# Fitting a Nanobody to a HicB-like Antitoxin, One Mutation at a Time

## The surface to be covered

The binder covers a patch made from one helix and a neighboring strand of the target. The helix offers glutamates, which are negatively charged, interspersed with greasy side chains and small polar ones. The strand adds a tyrosine, an aspartate, a valine and a serine. The target is a bacterial HicB-like antitoxin domain, from a family whose members typically neutralize a partner toxin.

The binder is a nanobody, a single antibody domain that makes contact through three loops (CDR1, CDR2 and CDR3) and parts of its framework. Both chains are numbered sequentially along the sequences shown.

Every structure and every outcome here is computed; nothing was measured in a laboratory.

Target sequence: MEIDFTTQIWKEGKMYVSYAKELDVSSCGKTIKEAKKNLIEAVECFLETAEEMGTLDQILEEAGFMKKRNVWKSPQVISMEKTRIAIPG

Starting nanobody: QVQLVESGGGLVQAGGSLRLSCAASGSISGIIYMGWYRQAPGKQRELVAAIDSDGNTGYADSVKGRFTISRDNAKNTVYLQMNSLKPGDTAVYYCNLFKRPGGRLILYWGQGTQVTVSS

Computed backbone of the complex, before any changes:
């Protein structure tokens, strides 16, 4: 079974933080590549554990995935933007 | 941060038993799962057993009926009782846990402990 998820990466100090948006899983690394690798590992382990515990379907449904014909579909991401506003003073 | 320390590995004859321990320390609030993976040389790591905060357990088919995971919440320690060991159980066994500080799930690993089952 395969699923997809949205990866966000940002820098905190000298570390890169990675985040699987739909699943609320986070990791980090000294490089972007390491942070992505560690995040994939964490997501894989989390879903494997959830499957063995019998909670995988519940976790995915709560994360917004929809099961259709025995395939899990991730929420559709339409747009990602930075929006600028002024803070009242 | 979380530190995980495994112990109890070693050499055992086929049919024998071992008990692994994994103690968690540091910032340990919010633990969701604790568990064991194993990795033999040249193979992918595989999930062996897991336990949640309510005591529910899950096992890989290859160890079901032979291995038992348990936890002592007061000590933040998870145990793996391994009975009826087979040479195919030979691997480095890694403890892991997932915790959710502030809502984001984070995976932590121990250093691993070697289990060798001789025929």
């Amino acid at each position: 079974m395969e699923i997809d998820f949205t990866t966000q990466i940002w820098k905190e100090g000298k570390m890169y933080v990675s985040y699987a948006k739909e699943l609320d899983v986070s990791s980090c690394g000294k490089t972007i590549k390491e942070a992505k690798k560690n995040l994939i590992e964490a997501v894989e382990c989390f879903l494997e554990t959830a499957e063995e515990m019998g909670t995988l379907d519940q976790i995915l449904e709560e994360a917004g995935f929809m099961k259709k014909r025995n395939v899990w579909k991730s929420p559709q991401v339409i747009s990602m933007e930075k929006t600028r506003i002024a803070i009242p003073g | 941060q979380v530190q995980l320390v495994e112990s109890g590995g070693g050499l055992v004859q086929a049919g024998g038993s071992l008990r692994l321990s994994c103690a968690a320390s540091g910032s340990i609030s919010g633990i969701i799962y604790m568990g064991w993976y194993r990795q033999a040389p040249g193979k992918q790591r595989e999930l062996v057993a897991a336990i949640d905060s309510d005591g529910n357990t899950g096992y890989a088919d290859s160890v079901k009926g032979r291995f038992t995971i348990s936890r002592d919440n007061a000590k933040n320690t998870v145990y793996l009782q391994m009975n009826s060991l087979k040479p195919g159980d030979t691997a480095v066994y890694y403890c892991n846990l997932f915790k959710r500080p502030g809502g984001r799930l984070i995976l932590y690993w121990g250093q691993g402990t070697q289990v060798t089952v001789s025929s």

In the starting model, binder CDR3 lies against both helix and strand, CDR1 and CDR2 reach the helix, and framework Arg45 forms a salt bridge with target Glu41. Each variant below is built on the running best and compared with it.

## Asp52→Tyr/Leu105→Tyr

Problem: Two tyrosines go in, one replacing an acid in CDR2 and one replacing a greasy leucine in CDR3. Does the binder gain from them?

Solution: No; there is a large predicted loss, and the start remains the running best. Asp52 had packed against target Met53. Leu105 had packed on Val25 and Phe46, while its backbone paired with Asp24 and Ser26. The model of the variant is too uncertain to show new contacts. Tyrosine's extra size and polarity may suit the leucine site poorly, but the two mutations are not separated.

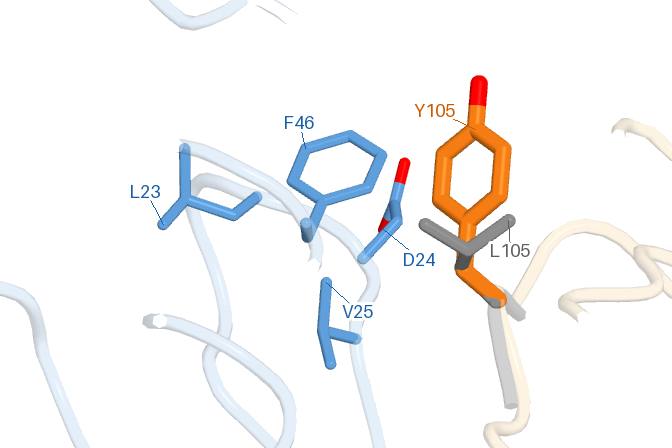
Close-up of Leu105→Tyr, with the old side chain in gray, the new one in orange and target residues Leu23, Asp24, Val25 and Phe46 in blue. Each close-up shows one of several predicted models, with close polar atoms joined by dashes; the text follows the consensus of the predictions, so the two can differ.

## Gly58→Leu/Leu105→Lys

Problem: Gly58 in CDR2 gains a greasy side chain, and Leu105 in CDR3 becomes a charged lysine. What happens?

Solution: This is a much poorer predicted binder, so the start is kept. Gly58 had only grazed target Glu52 and Met53; Leu105 had its greasy contacts with Val25 and Phe46. Neither new side chain can be placed reliably. Lysine's charge probably fits badly against those two greasy residues, though Leu58 may share the blame.

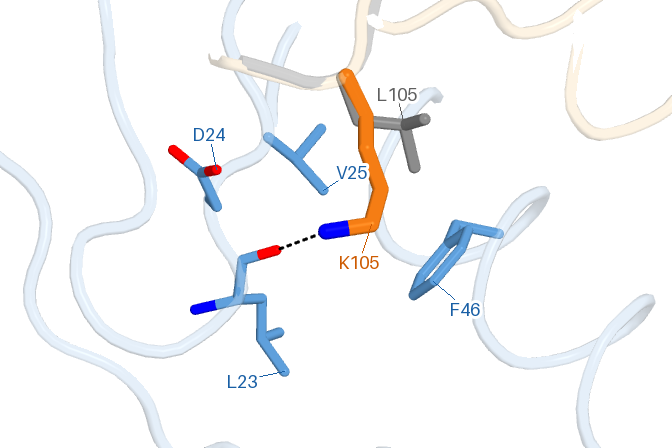
Close-up of Leu105→Lys beside target residues Leu23, Asp24, Val25 and Phe46.

## Ile51→Leu/Phe98→Tyr

Problem: Ile51 in CDR2 changes to its isomer leucine, and Phe98 in CDR3 gains a hydroxyl. Is that an improvement?

Solution: The variant comes out behind in the prediction, and the start stands. Tyr98 keeps Phe98's packing on target Cys45 and Phe46, and its side chain adds hydrogen bonds to the backbone of Ala42 and Phe46. Residue 51 loses its slight touch on Met53. That is a small change, and the contacts don't really account for the result.

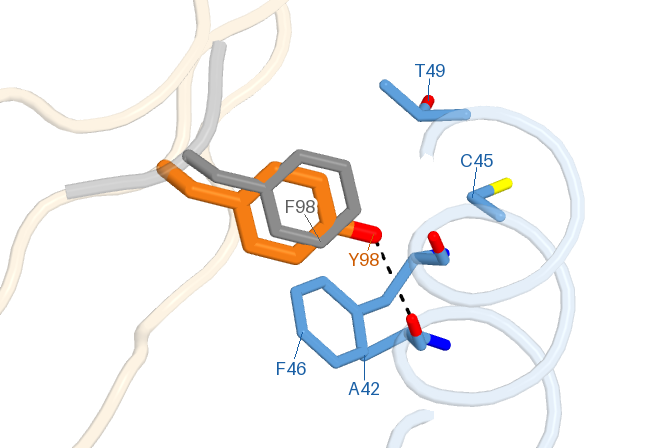
Close-up of Phe98→Tyr with target residues Ala42, Cys45, Phe46 and Thr49.

## Tyr33→Phe/Arg104→Phe

Problem: Tyr33 in CDR1 loses its hydroxyl, while Arg104 in CDR3 trades its charge for an aromatic ring. Do the changes pay off?

Solution: Predicted affinity decreases, and the running best is unchanged. Phe33 still packs on target Phe46, Thr49 and Met53, but the hydrogen bond to Thr55 is gone, as expected without the hydroxyl. Phe104 keeps Tyr19 and Ser26 and gives up Trp10. Losing that hydrogen bond is a plausible part of the cost.

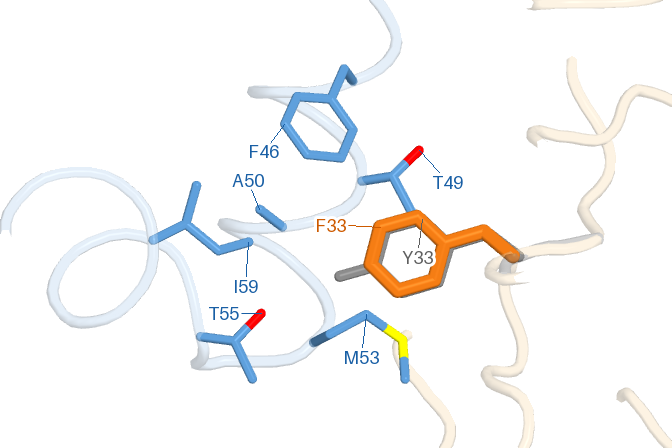
Close-up of Tyr33→Phe with target residues Phe46, Thr49, Ala50, Met53, Thr55 and Ile59.

## Gly58→Arg/Gly103→Phe

Problem: Two glycines, one in CDR2 and one in CDR3, receive large side chains. Is there room?

Solution: The modelled interaction gets much weaker, and the start is retained. Gly58 had lightly touched target Glu52 and Met53, and Gly103 had brushed Asp24. With both replaced, the model settles on no dependable arrangement. Crowding is the likeliest reading, since arginine's charge might otherwise have suited nearby Glu52; which glycine matters more is unresolved.

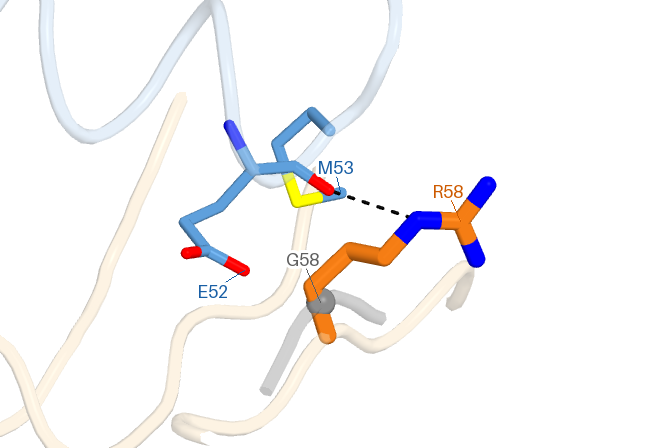
Close-up of Gly58→Arg with target residues Glu52 and Met53.

## Tyr33→Phe/Ala50→Thr/Asp52→Ser

Problem: Tyr33 again loses its hydroxyl, now alongside two CDR2 mutations: Ala50 becomes slightly larger, and Asp52 becomes small and neutral. How does the trio fare?

Solution: It is a poorer predicted binder, and is not carried forward. Phe33 holds target Thr49 and Met53 but loses Phe46 and the hydrogen bond to Thr55. Thr50 packs on Thr49 and Met53 more firmly than Ala50 did, whereas Ser52 merely grazes Met53. Tyr59 gains a backbone hydrogen bond to Glu52. Together, the gains may not repay the lost Tyr33 contacts.

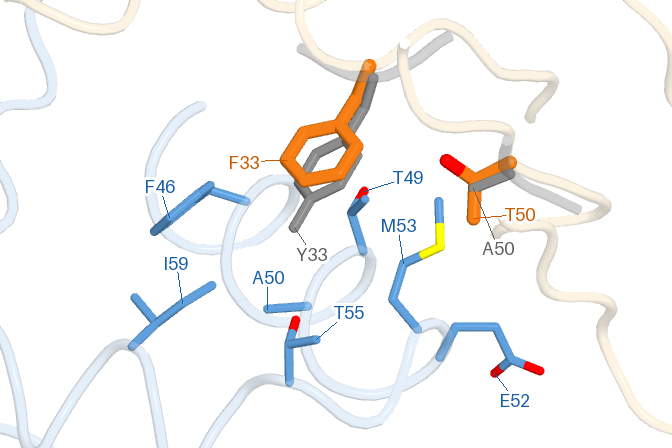
Close-up of Tyr33→Phe and Ala50→Thr with target residues Phe46, Thr49, Ala50, Glu52, Met53, Thr55 and Ile59.

## Ile51→Thr/Phe98→Tyr

Problem: Tyrosine returns at position 98 in CDR3, this time with a polar threonine at CDR2 position 51. Does the new partner help?

Solution: Here the predicted loss is large, and the start remains in place. Thr51 grazes target Met53 just as Ile51 did. Tyr98 again packs on Cys45 and Phe46 and hydrogen-bonds to the backbone of Ala42 and Phe46. The listed contacts look sound, so they leave the size of the drop unexplained.

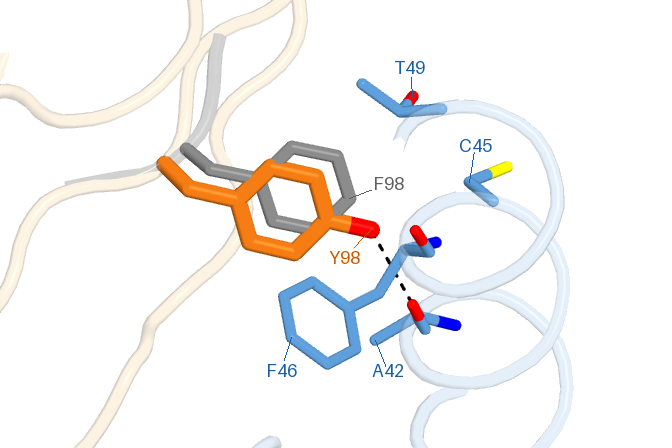
Close-up of Phe98→Tyr with target residues Ala42, Cys45, Phe46 and Thr49.

## Leu105→Phe/Ile106→Trp

Problem: Two neighboring greasy residues in CDR3 become aromatic and larger. Does more surface mean a better fit?

Solution: Not in this case: the variant falls behind in the prediction, and the running best stays. Phe105 keeps the backbone pairing with target Asp24 and Ser26 and the packing on Val25 and Phe46, adding Asp24. Trp106 spreads over Val17, Ser26, Ser27 and Cys28, where Ile106 only touched Ser26. Contact increases while the prediction worsens, perhaps because the added bulk is awkward to house.

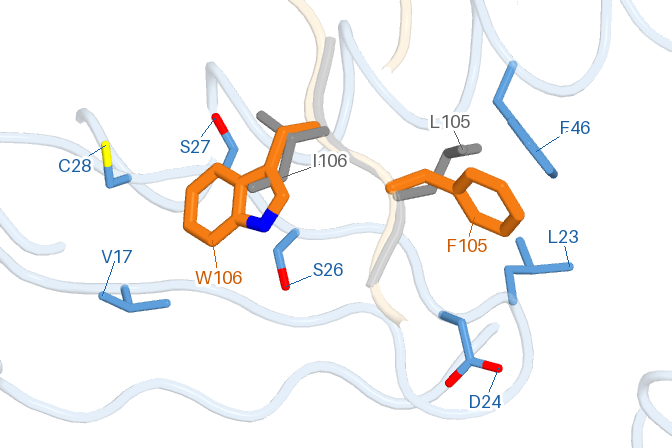
Close-up of Leu105→Phe and Ile106→Trp with target residues Val17, Leu23, Asp24, Ser26, Ser27, Cys28 and Phe46.

## Gly30→Ser/Phe98→Ile/Arg104→Pro

Problem: Gly30 in CDR1 becomes serine, and in CDR3 Phe98 becomes the smaller isoleucine while Arg104 becomes proline. Where does this lead?

Solution: There is a predicted gain, and this variant becomes the running best. Ser30, like Gly30, has no steady contact. Ile98 keeps target Phe46 but drops Cys45, and Asp52 loses Met53. Pro104 gives up Trp10, holds Tyr19 and Ser26, and adds Asp24 and Val25. A compact, uncharged proline may suit the strand, but the trio cannot be divided.

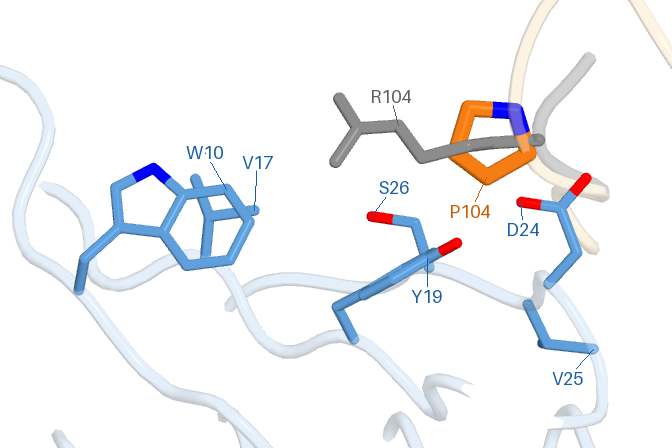
Close-up of Arg104→Pro with target residues Trp10, Tyr19, Asp24, Val25 and Ser26, and Val17 nearby.

## Ile98→Phe/Pro104→Phe

Problem: In CDR3, phenylalanine returns at position 98 and also replaces the new proline. Can two aromatic rings do better?

Solution: Predicted affinity decreases sharply, and the running best holds. Phe98 regains target Cys45 alongside Phe46, and Asp52 regains Met53. Phe104, however, touches only Tyr19, losing Asp24, Val25 and Ser26, and Leu107 no longer packs on Glu41. The large ring seems to cover the strand less well than proline.

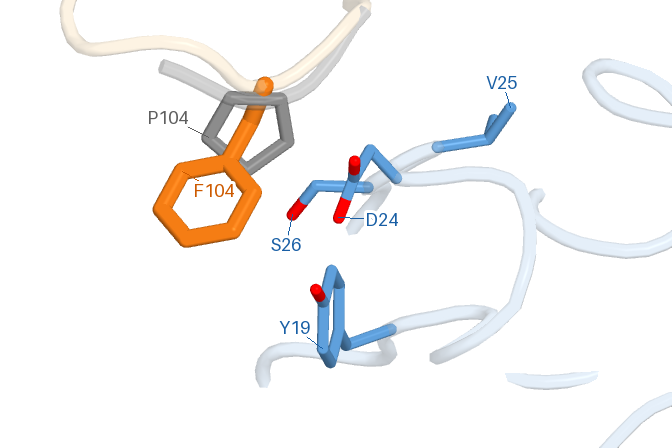
Close-up of Pro104→Phe with target residues Tyr19, Asp24, Val25 and Ser26.

## Tyr33→Lys/Ile98→Thr

Problem: An aromatic in CDR1 becomes a charged lysine, and a greasy residue in CDR3 becomes a small polar one. Is the interface still held?

Solution: The modelled interaction becomes far weaker, so neither mutation is kept. Tyr33 had packed on target Phe46, Thr49 and Met53, and Ile98 on Phe46. The variant's placement is too doubtful to trace replacements. Both mutations swap greasy surface for polarity near Phe46, a likely cause, although their shares are unknown.

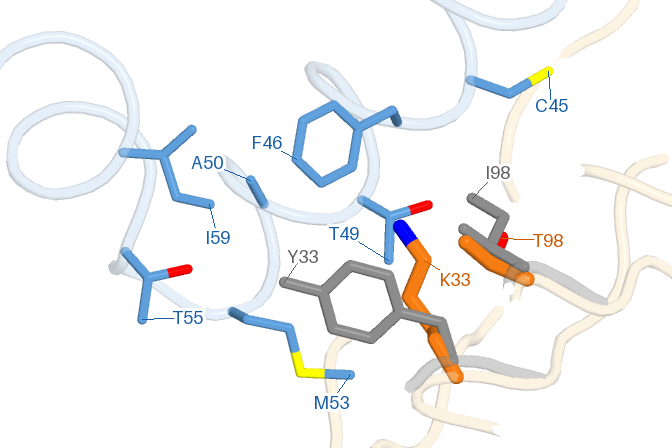
Close-up of Tyr33→Lys and Ile98→Thr, the variant laid onto the earlier design's pose, with target residues Cys45, Phe46, Thr49, Ala50, Met53, Thr55 and Ile59.

## Met34→Trp/Tyr59→His

Problem: Met34 in CDR1 becomes a bulky tryptophan, and Tyr59 in CDR2 becomes a smaller histidine. What is the effect?

Solution: The variant comes out ahead in the prediction and is the new running best. Trp34 has no steady target contact, as was true of Met34. His59 makes a backbone hydrogen bond to target Glu52, which Tyr59 had only grazed. Elsewhere, Tyr33 adds Ala50 and a hydrogen bond to Thr55, and Ile98 adds Cys45. These contacts fit the gain, but don't show which mutation brought it.

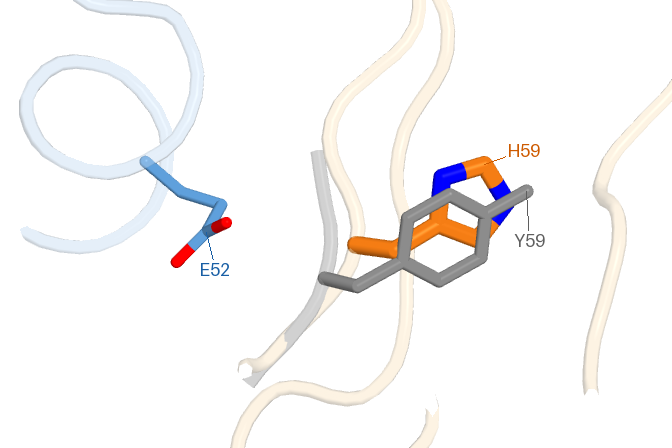
Close-up of Tyr59→His with target residue Glu52.

## Asp52→Tyr/Leu107→Phe

Problem: Tyrosine is tried again at position 52 in CDR2, now with a larger greasy residue at position 107 in CDR3. Does this pairing work?

Solution: It is a far poorer predicted binder, and the running best remains. Asp52 had packed on target Met53, and Leu107 on Glu41, Ala42 and Cys45. No trustworthy arrangement emerges for either replacement. Both are bulkier than what they replace, so crowding is a fair guess, but not a proven one.

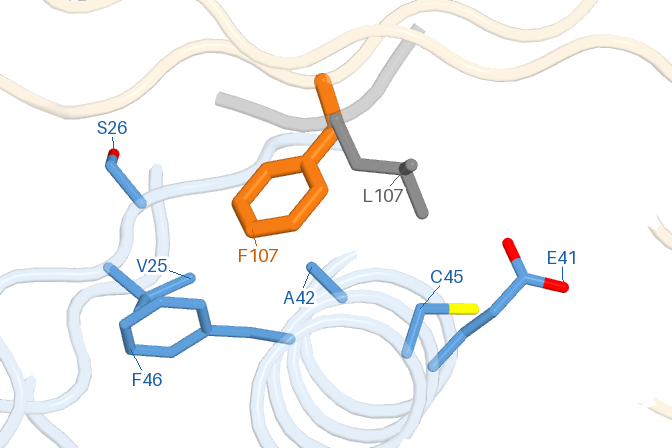
Close-up of Leu107→Phe, the variant laid onto the earlier design's pose, with target residues Val25, Ser26, Glu41, Ala42, Cys45 and Phe46.

## Ile98→Phe/Pro104→Phe, in the newer background

Problem: The same two CDR3 mutations return, now with Trp34 and His59 present. Does the background change the answer?

Solution: There is still a predicted loss, though a less severe one, and the running best stands. Phe98 packs on target Ala42, Cys45 and Phe46, one residue more than Ile98. Phe104 keeps Tyr19 and Ser26 but loses Asp24 and Val25. Arg100 also loses its salt bridge with Asp24, and Ile106 its packing on Ser26. The lost charge pairing probably contributes.

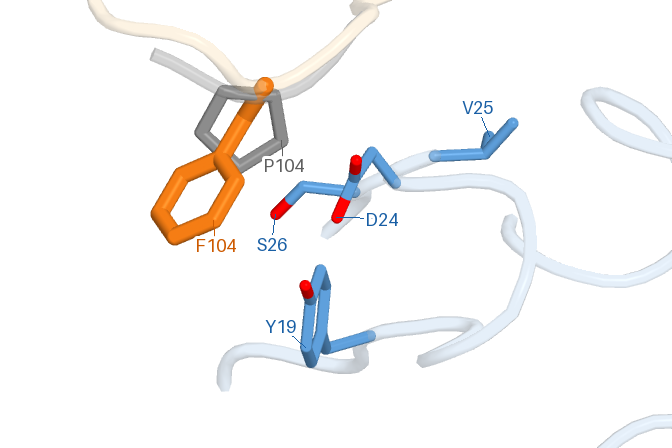
Close-up of Pro104→Phe with target residues Tyr19, Asp24, Val25 and Ser26.

## Ile98→Val/Gly103→Glu

Problem: Ile98 in CDR3 is trimmed to valine, and nearby Gly103 becomes an acid. Is the change tolerated?

Solution: The prediction shows a large loss, and neither mutation is adopted. Ile98 had packed on target Cys45 and Phe46, while Gly103 had just touched Asp24. The new contacts cannot be read with confidence. Glutamate, like the phenylalanine tried there earlier, is much larger than glycine, which may be the trouble; valine's part is unclear.

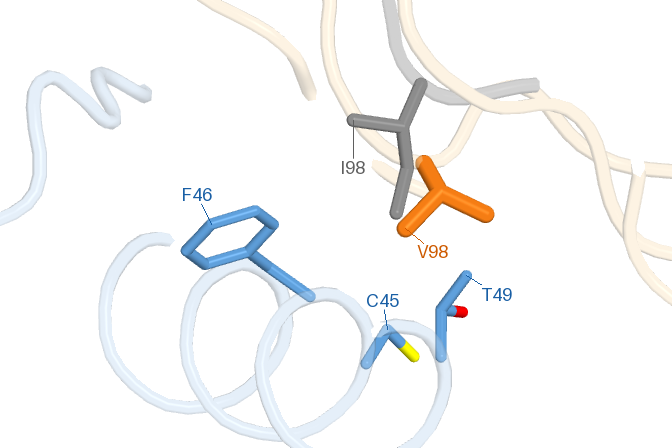
Close-up of Ile98→Val with target residues Cys45, Phe46 and Thr49.

## Tyr33→Arg/Pro104→Gly

Problem: Tyr33 in CDR1 becomes a long, charged arginine, and Pro104 in CDR3 loses its side chain. Can the binder adapt?

Solution: Predicted affinity drops heavily, leaving the running best as it was. Tyr33 had packed on target Phe46, Thr49, Ala50 and Met53 and hydrogen-bonded to Thr55. Pro104 had covered Tyr19, Asp24, Val25 and Ser26. The model offers no firm placement in return. Arginine's charge is probably a poor match for the largely greasy CDR1 site, and glycine has no side chain to cover the strand.

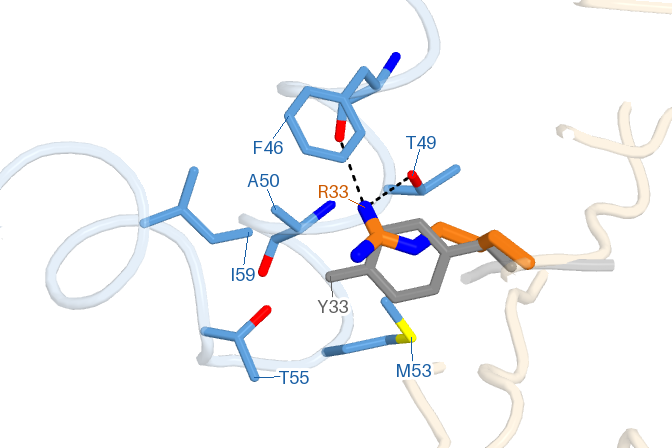
Close-up of Tyr33→Arg with target residues Phe46, Thr49, Ala50, Met53, Thr55 and Ile59.

## His59→Gln/Leu107→Lys

Problem: His59 in CDR2 becomes another polar residue, and Leu107 in CDR3 becomes a lysine. Could the positive charge find a glutamate?

Solution: The modelled interaction gets much weaker, and the running best is kept. His59 had its backbone hydrogen bond to target Glu52; Leu107 had packed on Glu41, Ala42 and Cys45. The variant's pose is unreliable, so any lysine pairing with Glu41 cannot be seen. Losing greasy contact at position 107 is a reasonable suspect, with Gln59 not ruled out.

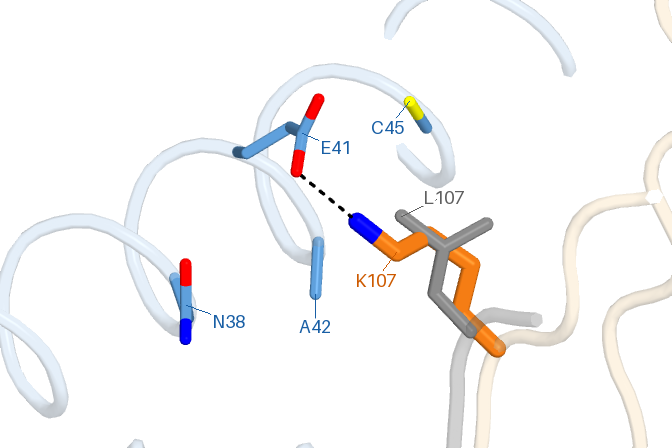
Close-up of Leu107→Lys with target residues Asn38, Glu41, Ala42 and Cys45.

## Ile32→Arg/Ile106→Val

Problem: Ile32 in CDR1 becomes a charged arginine, and Ile106 in CDR3 is shortened to valine. Does the swap help?

Solution: It is a better predicted binder and takes over as the running best. Arg32 lightly touches target Phe46 and Ile59, where Ile32 touched only Phe46. Val106 now grazes Ser26 rather than packing on it. These modest shifts don't explain the gain, and the two mutations remain untested apart.

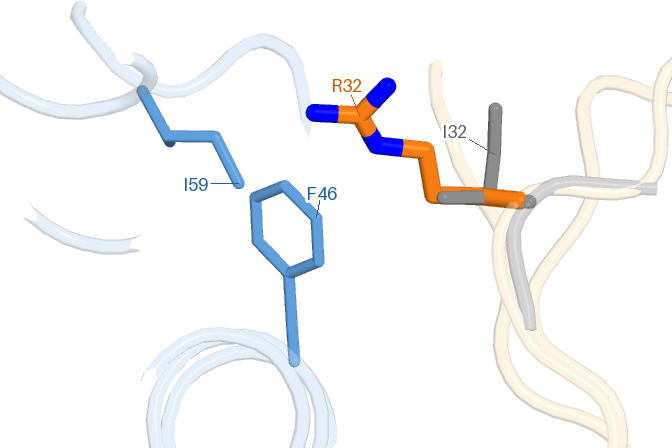
Close-up of Ile32→Arg with target residues Phe46 and Ile59.

## Tyr33→Phe/Lys99→Pro

Problem: Tyr33 in CDR1 loses its hydroxyl once more, and Lys99 in CDR3 becomes a rigid proline. What follows?

Solution: A large predicted loss follows, and the running best is unchanged. Phe33 keeps the packing on target Phe46, Thr49, Ala50 and Met53 but loses the Thr55 hydrogen bond. Pro99 gains packing and backbone hydrogen bonds at Ser26, where Lys99 had no steady contact. Yet the whole pose shifts: Tyr37 loses its hydrogen bond to Glu48, Arg45 its packing on Glu41, and Asp52 its packing on Met53. Asp61 also comes close to Glu52, and like charges repel, a possible part of the cost.

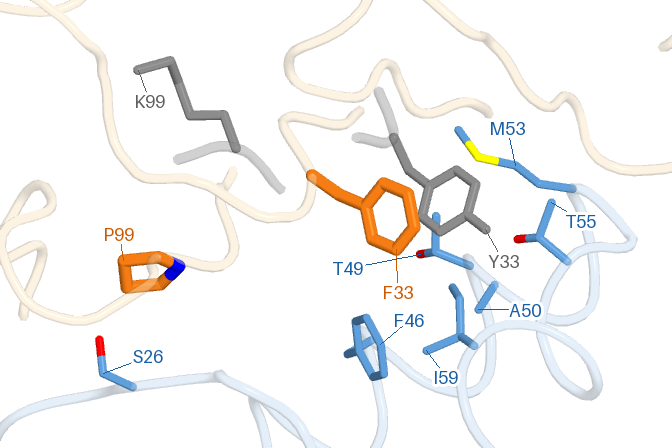
Close-up of Tyr33→Phe and Lys99→Pro with target residues Ser26, Phe46, Thr49, Ala50, Met53, Thr55 and Ile59.

## The overall best

The overall best is the variant that brought in Arg32 and Val106. It also carries Ser30, Trp34, His59, Ile98 and Pro104, and shows a large predicted gain over the start.

Final nanobody: QVQLVESGGGLVQAGGSLRLSCAASGSISSIRYWGWYRQAPGKQRELVAAIDSDGNTGHADSVKGRFTISRDNAKNTVYLQMNSLKPGDTAVYYCNLIKRPGGPLVLYWGQGTQVTVSS

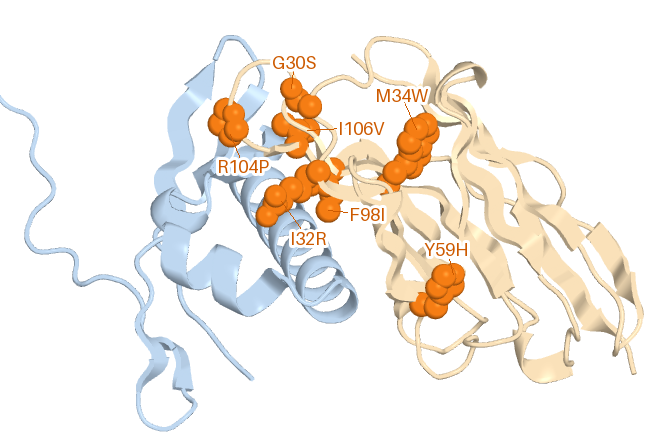
The whole final complex, with the target in pale blue, the binder in pale orange and the side chains that differ from the start as orange spheres.

## What this target wants from a binder

The predictions favor a greasy center with polar and charged contacts around it. In CDR3, Leu105 and Leu107 cover target Val25, Phe46, Ala42 and Cys45. Every replacement tried at either position loses, lysine included, though always with a partner mutation. Ile98 belongs to the best design; tyrosine, threonine, valine and a return to phenylalanine all appear in losing variants.

At position 33, the predictions favor tyrosine: an aromatic ring for the helix and a hydroxyl for Thr55. Phenylalanine, lysine and arginine all sit in losing combinations. At position 104, compact proline suits the strand better than phenylalanine or glycine appears to, again with partners involved.

Around this center, Arg45 pairs with Glu41 and Glu44, Arg100 with Asp24, and Tyr37 hydrogen-bonds to Glu48. Positive charge therefore looks useful at the acidic rim, but not in place of the greasy or aromatic side chains tested. His59 adds a backbone hydrogen bond to Glu52.

Bulk is best avoided at Gly58 and Gly103, where each larger side chain tried coincides with a large predicted loss. Extra contact alone is also a weak guide, as Trp106 and Pro99 show. Finally, Ser30, Trp34 and Arg32 arrive in winning combinations with little or no steady contact, so their individual value remains open.